Substitutions in a minibinder against a Persicobacter thioredoxin family protein

The target was a thioredoxin family protein from Persicobacter, and the sequence used may represent just one domain of it.

Target sequence: MEANSPNIKSLSETDYRSSIQERQRAVVLFTAPWCGMCKRLKPLFAAKSVEFPAIDFFTVDIGQFPDLRKEANVTSLPFFATYKEGVLQAHQATNKPDVFINLLKSLLDD

Starting binder, 66 residues: DLSFEEEVEENGELGYKYFRKQGYKLSKRRFMKLFRKYVKENAGEELTDPITMAFLKMIKKLVKKQ

The predicted pose of the binder on its target:
Amino acid sequence: MEANSPNIKSLSETDYRSSIQERQRAVVLFTAPWCGMCKRLKPLFAAKSVEFPAIDFFTVDIGQFPDLRKEANVTSLPFFATYKEGVLQAHQATNKPDVFINLLKSLLDD
Amino acid sequence: DLSFEEEVEENGELGYKYFRKQGYKLSKRRFMKLFRKYVKENAGEELTDPITMAFLKMIKKLVKKQ
């Protein structure tokens, strides 16, 4: 199940780069419909999208858009990629809430 | 924290839901039996996304799309 909250945008091949390049700070969660850990993580992702309004939150469904794995060298799911002004900062496979939260905190540091 | 077996069941059920949504027909019982066998034969100490993806590719080839 995708995280479809008003603070989270699902990306496609046509809008991935443009959406990321338009944002000061972005995080992308890569998911798939068969990924149980992704399903369990999505409520936290949604909650953090409200808690961190300075970061734009996006998802990608690699079941639908498998070639988008190449944008961040996605290896296993769940996978996070963070960006500052369109430039990739971190890319990491994790299902641990504390690791994800630290990625967000790091994205806010200058 | 889910056990390995619980993760296999969760990913299998999600995979089955996806499989059916794509238009493929197979009973859930048969799908899950094949998935558990595939995981037993191909997973090491943990179930990973590439293993589930590989199973889905294989089973789609064996089952007629409606």

The site centred on the target's loop residues Pro33, Trp34 and Cys35 and the helical residues Gly36, Met37, Lys39 and Arg40 that follow them. It also took in Arg69, in a helix, and Gly63, Thr75, Ser76, Leu77 and Lys96, in loops. All structures and outcomes described here were computed, and none was confirmed by experiment.

The starting binder approached mainly with its first and third helices. From helix 1, Glu10 lay against the target's Gly36 and formed a salt bridge with Arg40, Asn11 hydrogen bonded to the Gly36 backbone, Leu14 touched Trp34 and Lys39, and Tyr18 touched Pro33 and Trp34. From helix 3, Asp49 hydrogen bonded to Trp34 and rested against Leu77, while Thr52, Met53 and Leu56 gathered around Trp34. Leu2, in the N-terminal loop, leaned on Arg40. Each step made substitutions in the binder and was compared with the current lead, the best design up to that point.

The first step, N11D/L14F/D49S, made binding less likely, by the model. The variant could not be placed reliably on the target, so there were no new contacts to inspect. It had altered the binder's hydrogen bonding groups facing Gly36 and Trp34 and enlarged the side chain beside Trp34 and Lys39, all at once, so the loss could not be assigned to any one substitution.

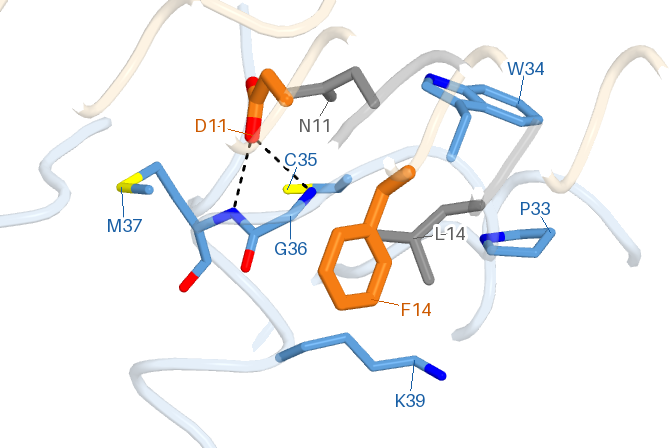
The binder's L14F and N11D near target residues Pro33 to Met37 and Lys39, with old side chains in gray, new ones in orange and target residues in blue. Only one of the repeated predictions is pictured each time, with dashes for its possible hydrogen bonds; the text follows the consensus of the predictions, so the two can differ.

With T52I, in helix 3, predicted affinity stayed about the same. Isoleucine lay against the target's Trp34 as threonine had, and the binder's Met53 picked up a contact with Arg69. Both side chains are beta-branched, and exchanging the hydroxyl for more hydrocarbon apparently offered the indole ring little extra. Thr52 was kept.

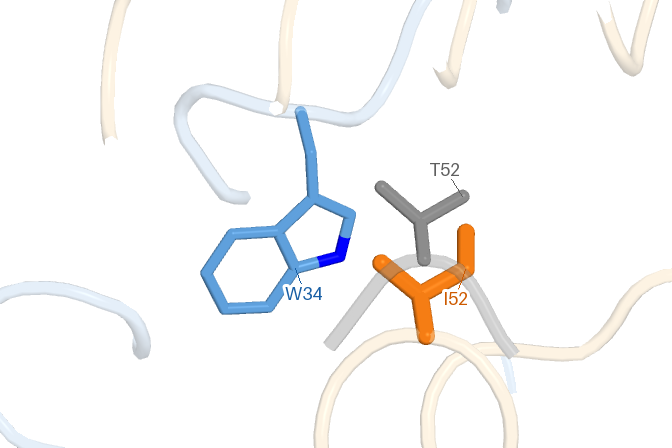
T52I beside the target's Trp34.

L2P, in the N-terminal loop, was favored by the calculation and became the current lead. Leucine had reached only the target's Arg40, whereas proline lay against both Met37 and Arg40, and the binder's neighbouring Asp1 gained a salt bridge with Lys96. Proline restricts the backbone while presenting a compact nonpolar ring, so it may have held the end of the chain in a shape that suited this surface.

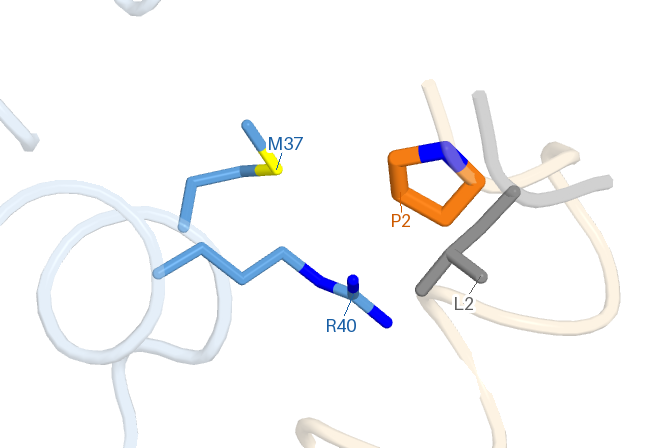
L2P with the target's Met37 and Arg40.

Next came E7L in helix 1, which left the predicted affinity essentially unchanged. Glutamate had been in contact with the target's Met37, and so was leucine. A hydrophobic side chain might seem the better partner for methionine, but the methylene groups of glutamate probably served well enough already. The substitution was not carried forward.

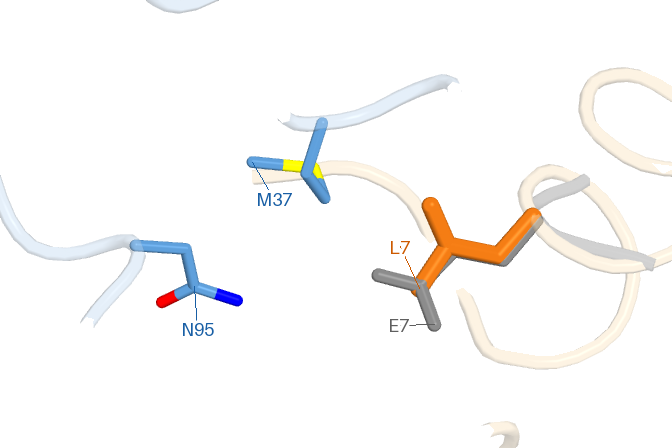
E7L near the target's Met37 and Asn95.

P2A decreased the predicted affinity. Alanine only grazed the target's Met37 and Arg40, where proline had sat firmly against them, and the bridge from the binder's Asp1 to Lys96 disappeared. Since both the larger leucine and the smaller alanine fared worse than proline, the shape and rigidity of the ring seemed to matter more than size alone. Pro2 stayed.

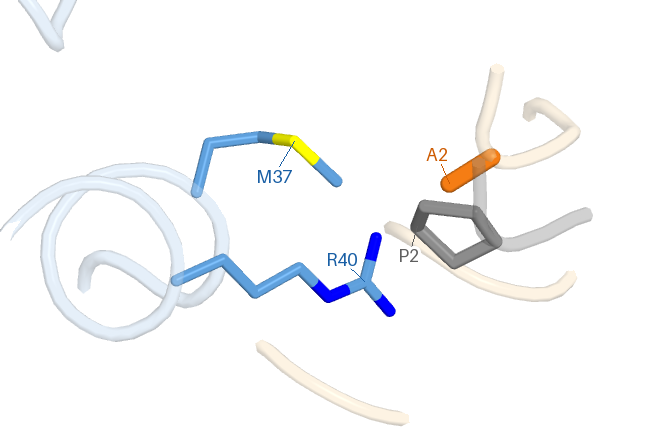
P2A with the target's Met37 and Arg40.

The calculation disfavored L14S, in helix 1. Serine still touched the target's Trp34 and Lys39, but the interface loosened elsewhere: the binder's Pro2 lost Arg40 and its Thr52 lost Trp34. Asp1 gave up its salt bridge for a simple contact with Lys96 and came close to the like-charged Asp98 of the target. A new bridge from the binder's Glu6 to Arg40 did not make up the difference. A small polar side chain probably covered the indole and the aliphatic stem of the lysine less well than leucine did.

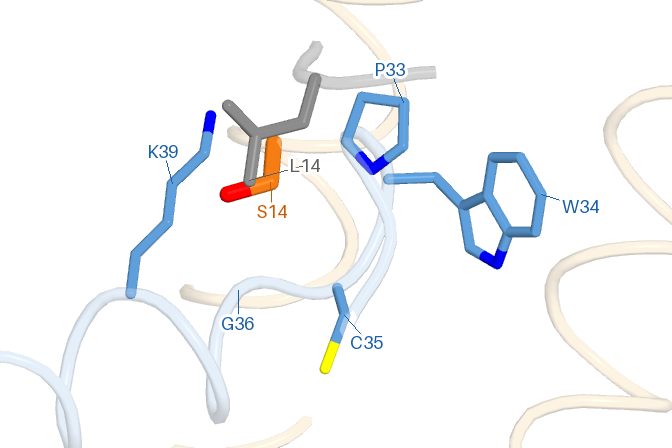
L14S among the target's Pro33, Trp34, Cys35, Gly36 and Lys39.

By the model, D1H was about as likely to bind as the current lead. Histidine merely brushed the target's Asn95 and Lys96, and the salt bridge that aspartate had made with Lys96 was gone. An exposed ion pair at a chain terminus is often worth little, and this result suggested that the benefit of Pro2 owed little to that bridge. Asp1 was retained.

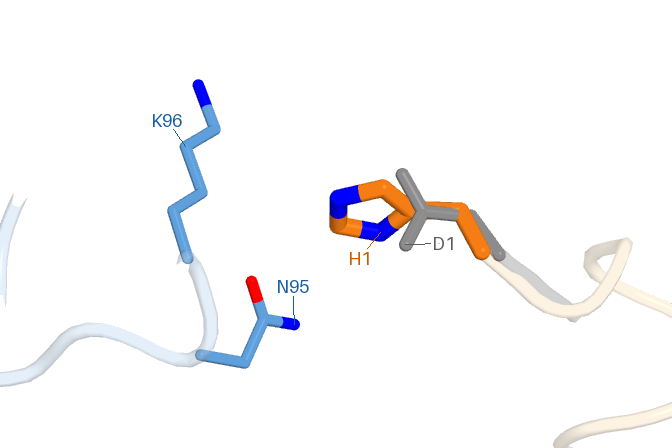
D1H near the target's Asn95 and Lys96.

For E7K/L14W/T52W, predicted affinity fell sharply, and the model found no dependable arrangement of the complex. The substitutions reversed a charge next to the target's Met37 and put large indole rings at positions that had both touched Trp34. Crowding around that tryptophan was a plausible cause, although the combination did not reveal how much each change contributed.

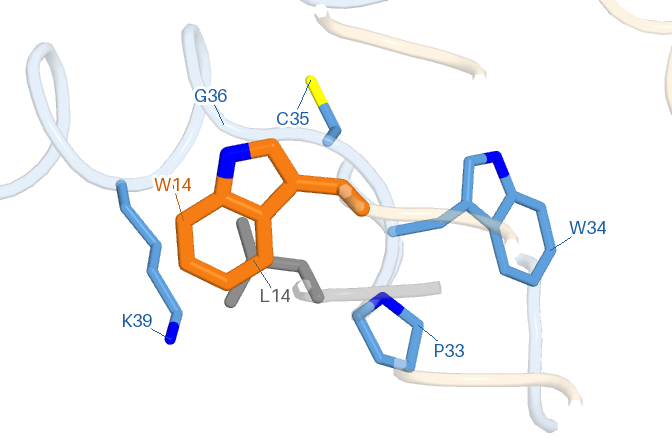
L14W with the target's Pro33, Trp34, Cys35, Gly36 and Lys39.

M53F, in helix 3, was neither favored nor disfavored. Methionine had touched the target's Trp34, but phenylalanine found no consistent partner, and the binder shifted on the surface. Its Phe55 now met Trp34 and its Leu56 met Pro66, while Pro2 lost Arg40, Glu10 lost Gly36 and Tyr18 lost Trp34. A similar outcome thus concealed a different fit, with gains and losses apparently cancelling. The current lead stood.

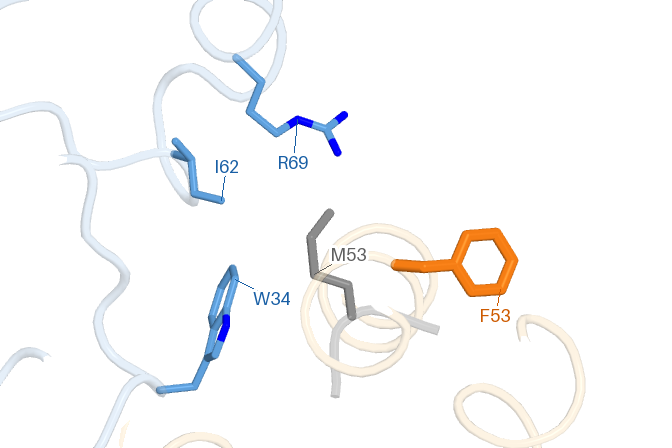
M53F near the target's Trp34, Ile62 and Arg69.

N11D/G15A/M53E was far more likely to bind, by the model, and all three substitutions were carried forward. In helix 1, Asp11 kept the hydrogen bond that asparagine had made to the backbone of the target's Gly36, and Ala15, like glycine before it, made only glancing contact with Trp34. In helix 3, Glu53 preserved methionine's contact with Trp34 and added a salt bridge to Arg69.

Each had a reasonable chemical case. A carboxylate is a strong acceptor for a backbone amide, alanine stabilizes a helix better than glycine, and glutamate can lay its methylenes against a ring while its tip reaches an arginine. The bridge was the most visible difference, but this step alone could not divide the credit.

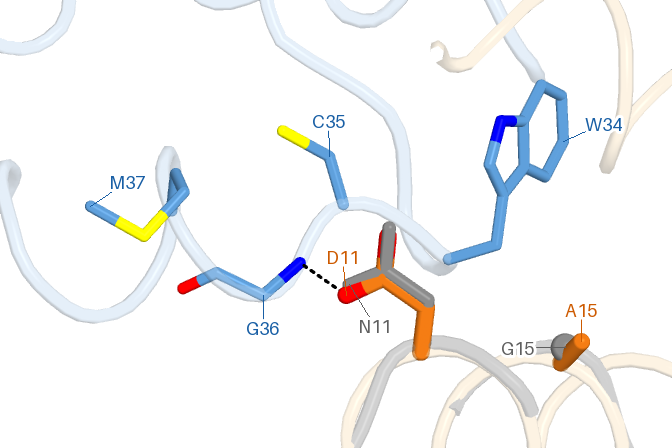
N11D and G15A beside the target's Trp34, Cys35, Gly36 and Met37.

P2N/E10D/D49G was strongly disfavored, and no trustworthy bound structure emerged. It removed the proline ring from the target's Met37 and Arg40, shortened the acid that reached Arg40, and deleted the side chain at position 49. In the current lead, the binder's Asp49 bridged to Arg69, lay against Ser76 and Leu77, and hydrogen bonded to the Leu77 backbone. With both helices and the terminal loop disturbed together, no single cause could be picked out.

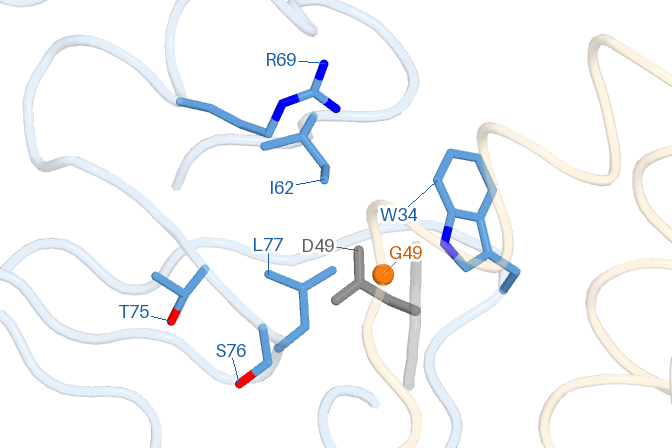
D49G with the target's Trp34, Ile62, Arg69, Thr75, Ser76 and Leu77.

Predicted affinity decreased with E10Q. Glutamine still lay against the target's Gly36, but the salt bridge with Arg40 became a neutral hydrogen bond, and the binder's Pro2 slipped off Met37. Because glutamine has nearly the same length and shape as glutamate, this comparison pointed to the negative charge as a real contribution in the model.

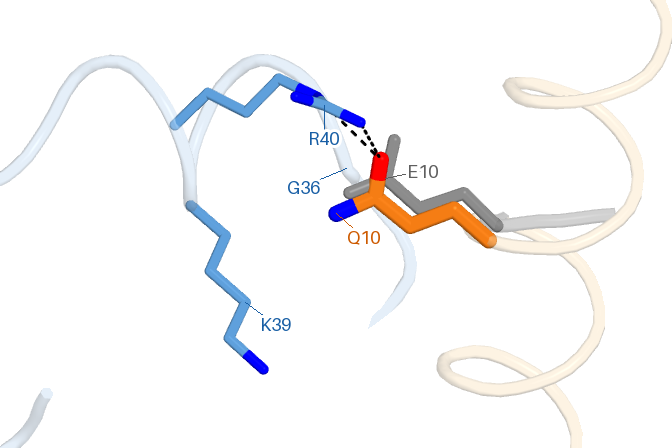
E10Q near the target's Gly36, Lys39 and Arg40.

L14Y made the binder much less likely to bind, according to the model, which could no longer settle on a position for it. Leucine had fitted against the target's Trp34 and Lys39. A long, rigid phenol ring may have been too much for that space, though without a reliable structure this remained an inference.

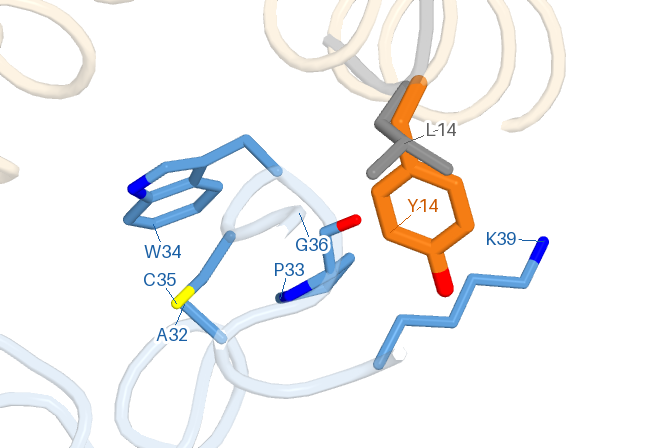
L14Y, with the variant laid onto the earlier design's pose, beside target residues Ala32 to Gly36 and Lys39.

The combination E10D/D49L/L56F lowered the predicted affinity. Asp10 kept the salt bridge to the target's Arg40 but lost the contact with Gly36. Leu49 spread across Ile62, Arg69, Val74, Thr75, Ser76 and Leu77, with a hydrogen bond between its backbone and that of Thr75, yet it gave up aspartate's bridge to Arg69 and hydrogen bond to Leu77. Phe56 touched Trp34 as leucine had. Elsewhere in the binder, Glu46 gained a hydrogen bond to Ser76 and Glu53 came away from Trp34. The broader contact evidently did not compensate for what was lost, though the three substitutions could not be judged separately.

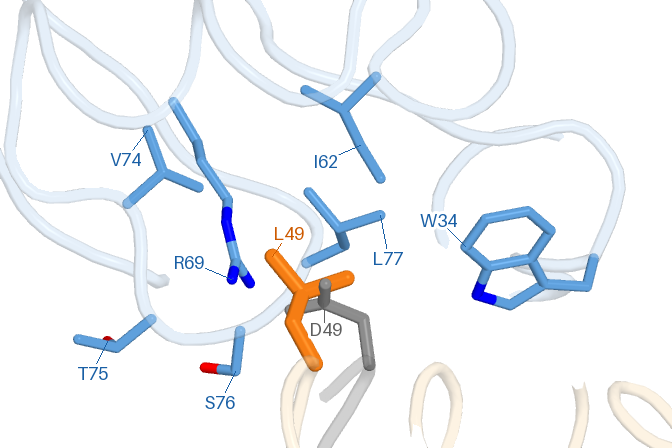
D49L, with the old binder laid onto the new pose, among the target's Trp34, Ile62, Arg69 and Val74 to Leu77.

E53Y was disfavored as well. Tyrosine maintained the contact with the target's Trp34 but could not replace glutamate's salt bridge with Arg69. This single substitution supported the idea that an acid at position 53 was useful in itself, and it agreed with the earlier finding that phenylalanine there was no improvement on methionine.

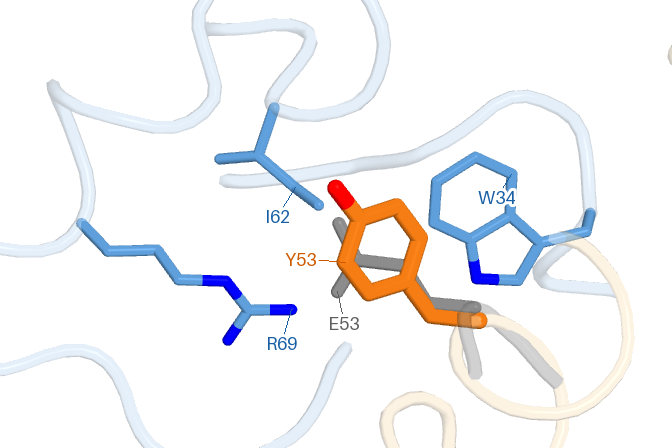
E53Y with the target's Trp34, Ile62 and Arg69.

With E10S, predicted affinity dropped steeply. Serine made no lasting contact with the target, so both the packing against Gly36 and the bridge to Arg40 were lost. Glutamine, which kept the reach without the charge, had cost less. Position 10 therefore seemed to need both length and a carboxylate.

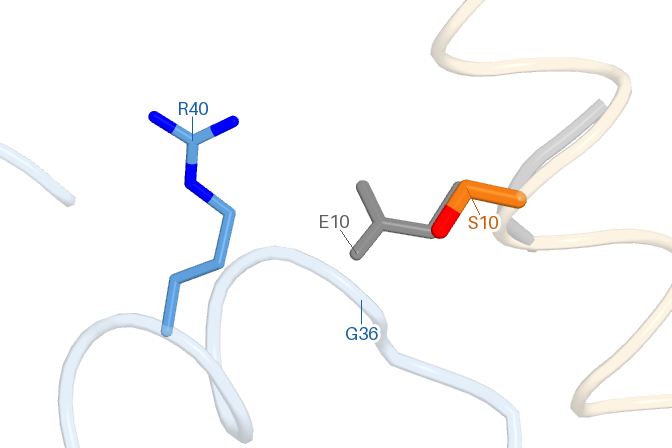
E10S near the target's Gly36 and Arg40.

The calculation strongly disfavored L14F, and again the binding mode was left uncertain. Phenylalanine lacks the hydroxyl of tyrosine, so the ring itself was the likely difficulty in the space leucine had occupied by the target's Trp34 and Lys39. This made L14F a plausible contributor to the loss in the first step, although the surrounding sequence had changed since then.

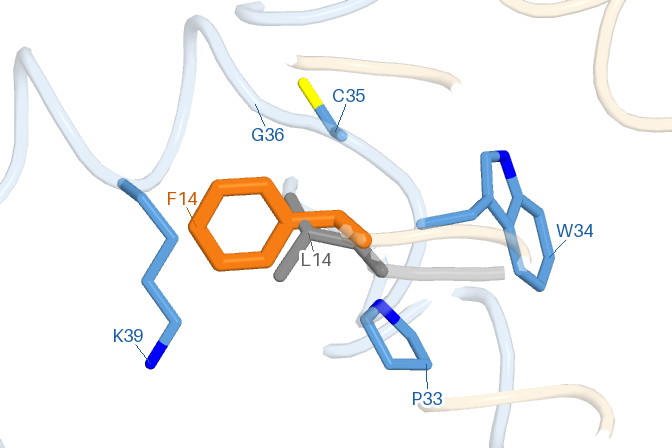
L14F beside the target's Pro33, Trp34, Cys35, Gly36 and Lys39.

P50L, in helix 3, increased the predicted affinity and became the current lead. Proline had only skimmed the target's Thr75, and leucine was similarly light in its contact with Arg69, Thr75 and Ser76, so direct packing explained little. The binder's adjacent Asp49, however, gained a backbone hydrogen bond to Trp34. Removing proline's constraint may have let this part of the helix settle more closely against the target.

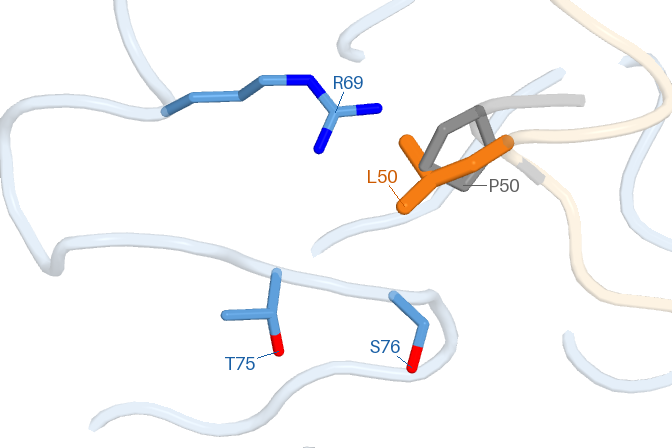
P50L near the target's Arg69, Thr75 and Ser76.

By the model, D11S was less likely to bind. Serine sat at the edge of contact with the target's Trp34 and Gly36 and lacked the hydrogen bond to the Gly36 backbone. Asparagine and aspartate had both made that bond, which suggested that serine was too short to reach. Asp11 was kept.

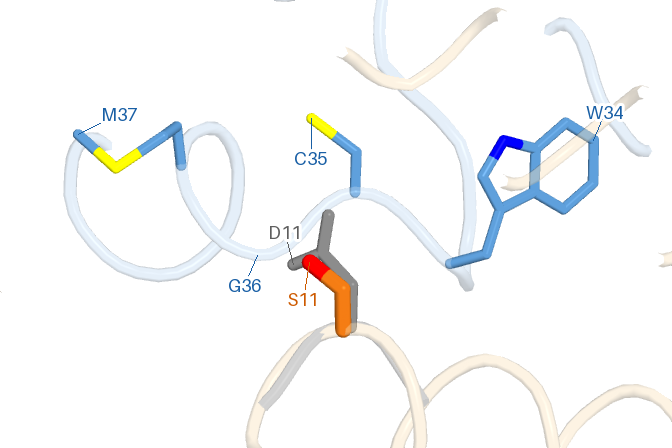
D11S with the target's Trp34, Cys35, Gly36 and Met37.

The best design overall was the one obtained with P50L, which differed from the start by L2P/N11D/G15A/P50L/M53E. It was far more likely to bind than the starting design, by the model, and its interface was predicted with confidence.

Final binder: DPSFEEEVEEDGELAYKYFRKQGYKLSKRRFMKLFRKYVKENAGEELTDLITEAFLKMIKKLVKKQ

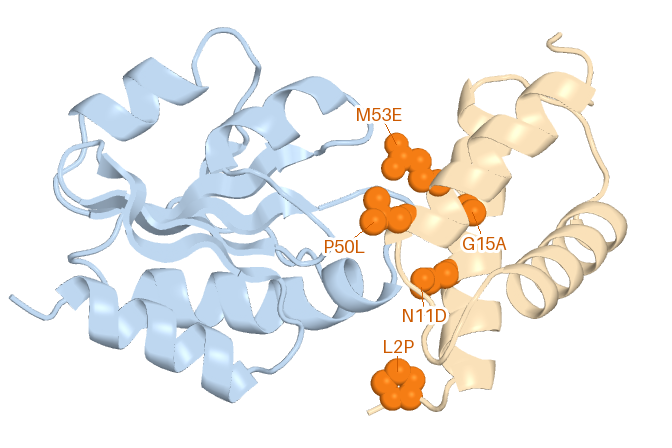
The whole final complex, with the target in pale blue, the binder in pale orange and the side chains that differ from the start as orange spheres.

Taken together, the predictions favored a binder that surrounded the target's Trp34 and offered acids to the arginines on either side. Leu14 and Tyr18 from helix 1 and Thr52, Glu53 and Leu56 from helix 3 enclosed the tryptophan. Position 14 was particularly demanding, with a medium-sized aliphatic side chain preferred over serine and strongly preferred over aromatic rings. Arg40 was best met by glutamate at position 10, and Arg69 by glutamate at 53 alongside aspartate at 49, although Asp49 was only ever replaced in combinations. Position 11 called for a hydrogen bond acceptor long enough to reach the Gly36 backbone.

At the margins, the calculation favored proline at position 2, against Met37 and Arg40, and leucine over proline at 50, while Ala15 came as part of a favored combination. The single substitutions tried at positions 1, 7 and 52 made little difference. The changes to avoid, by these predictions, were aromatic bulk at 14, loss of the charge at 10 or 53, and side chains too small to reach the target at 2, 10 or 11.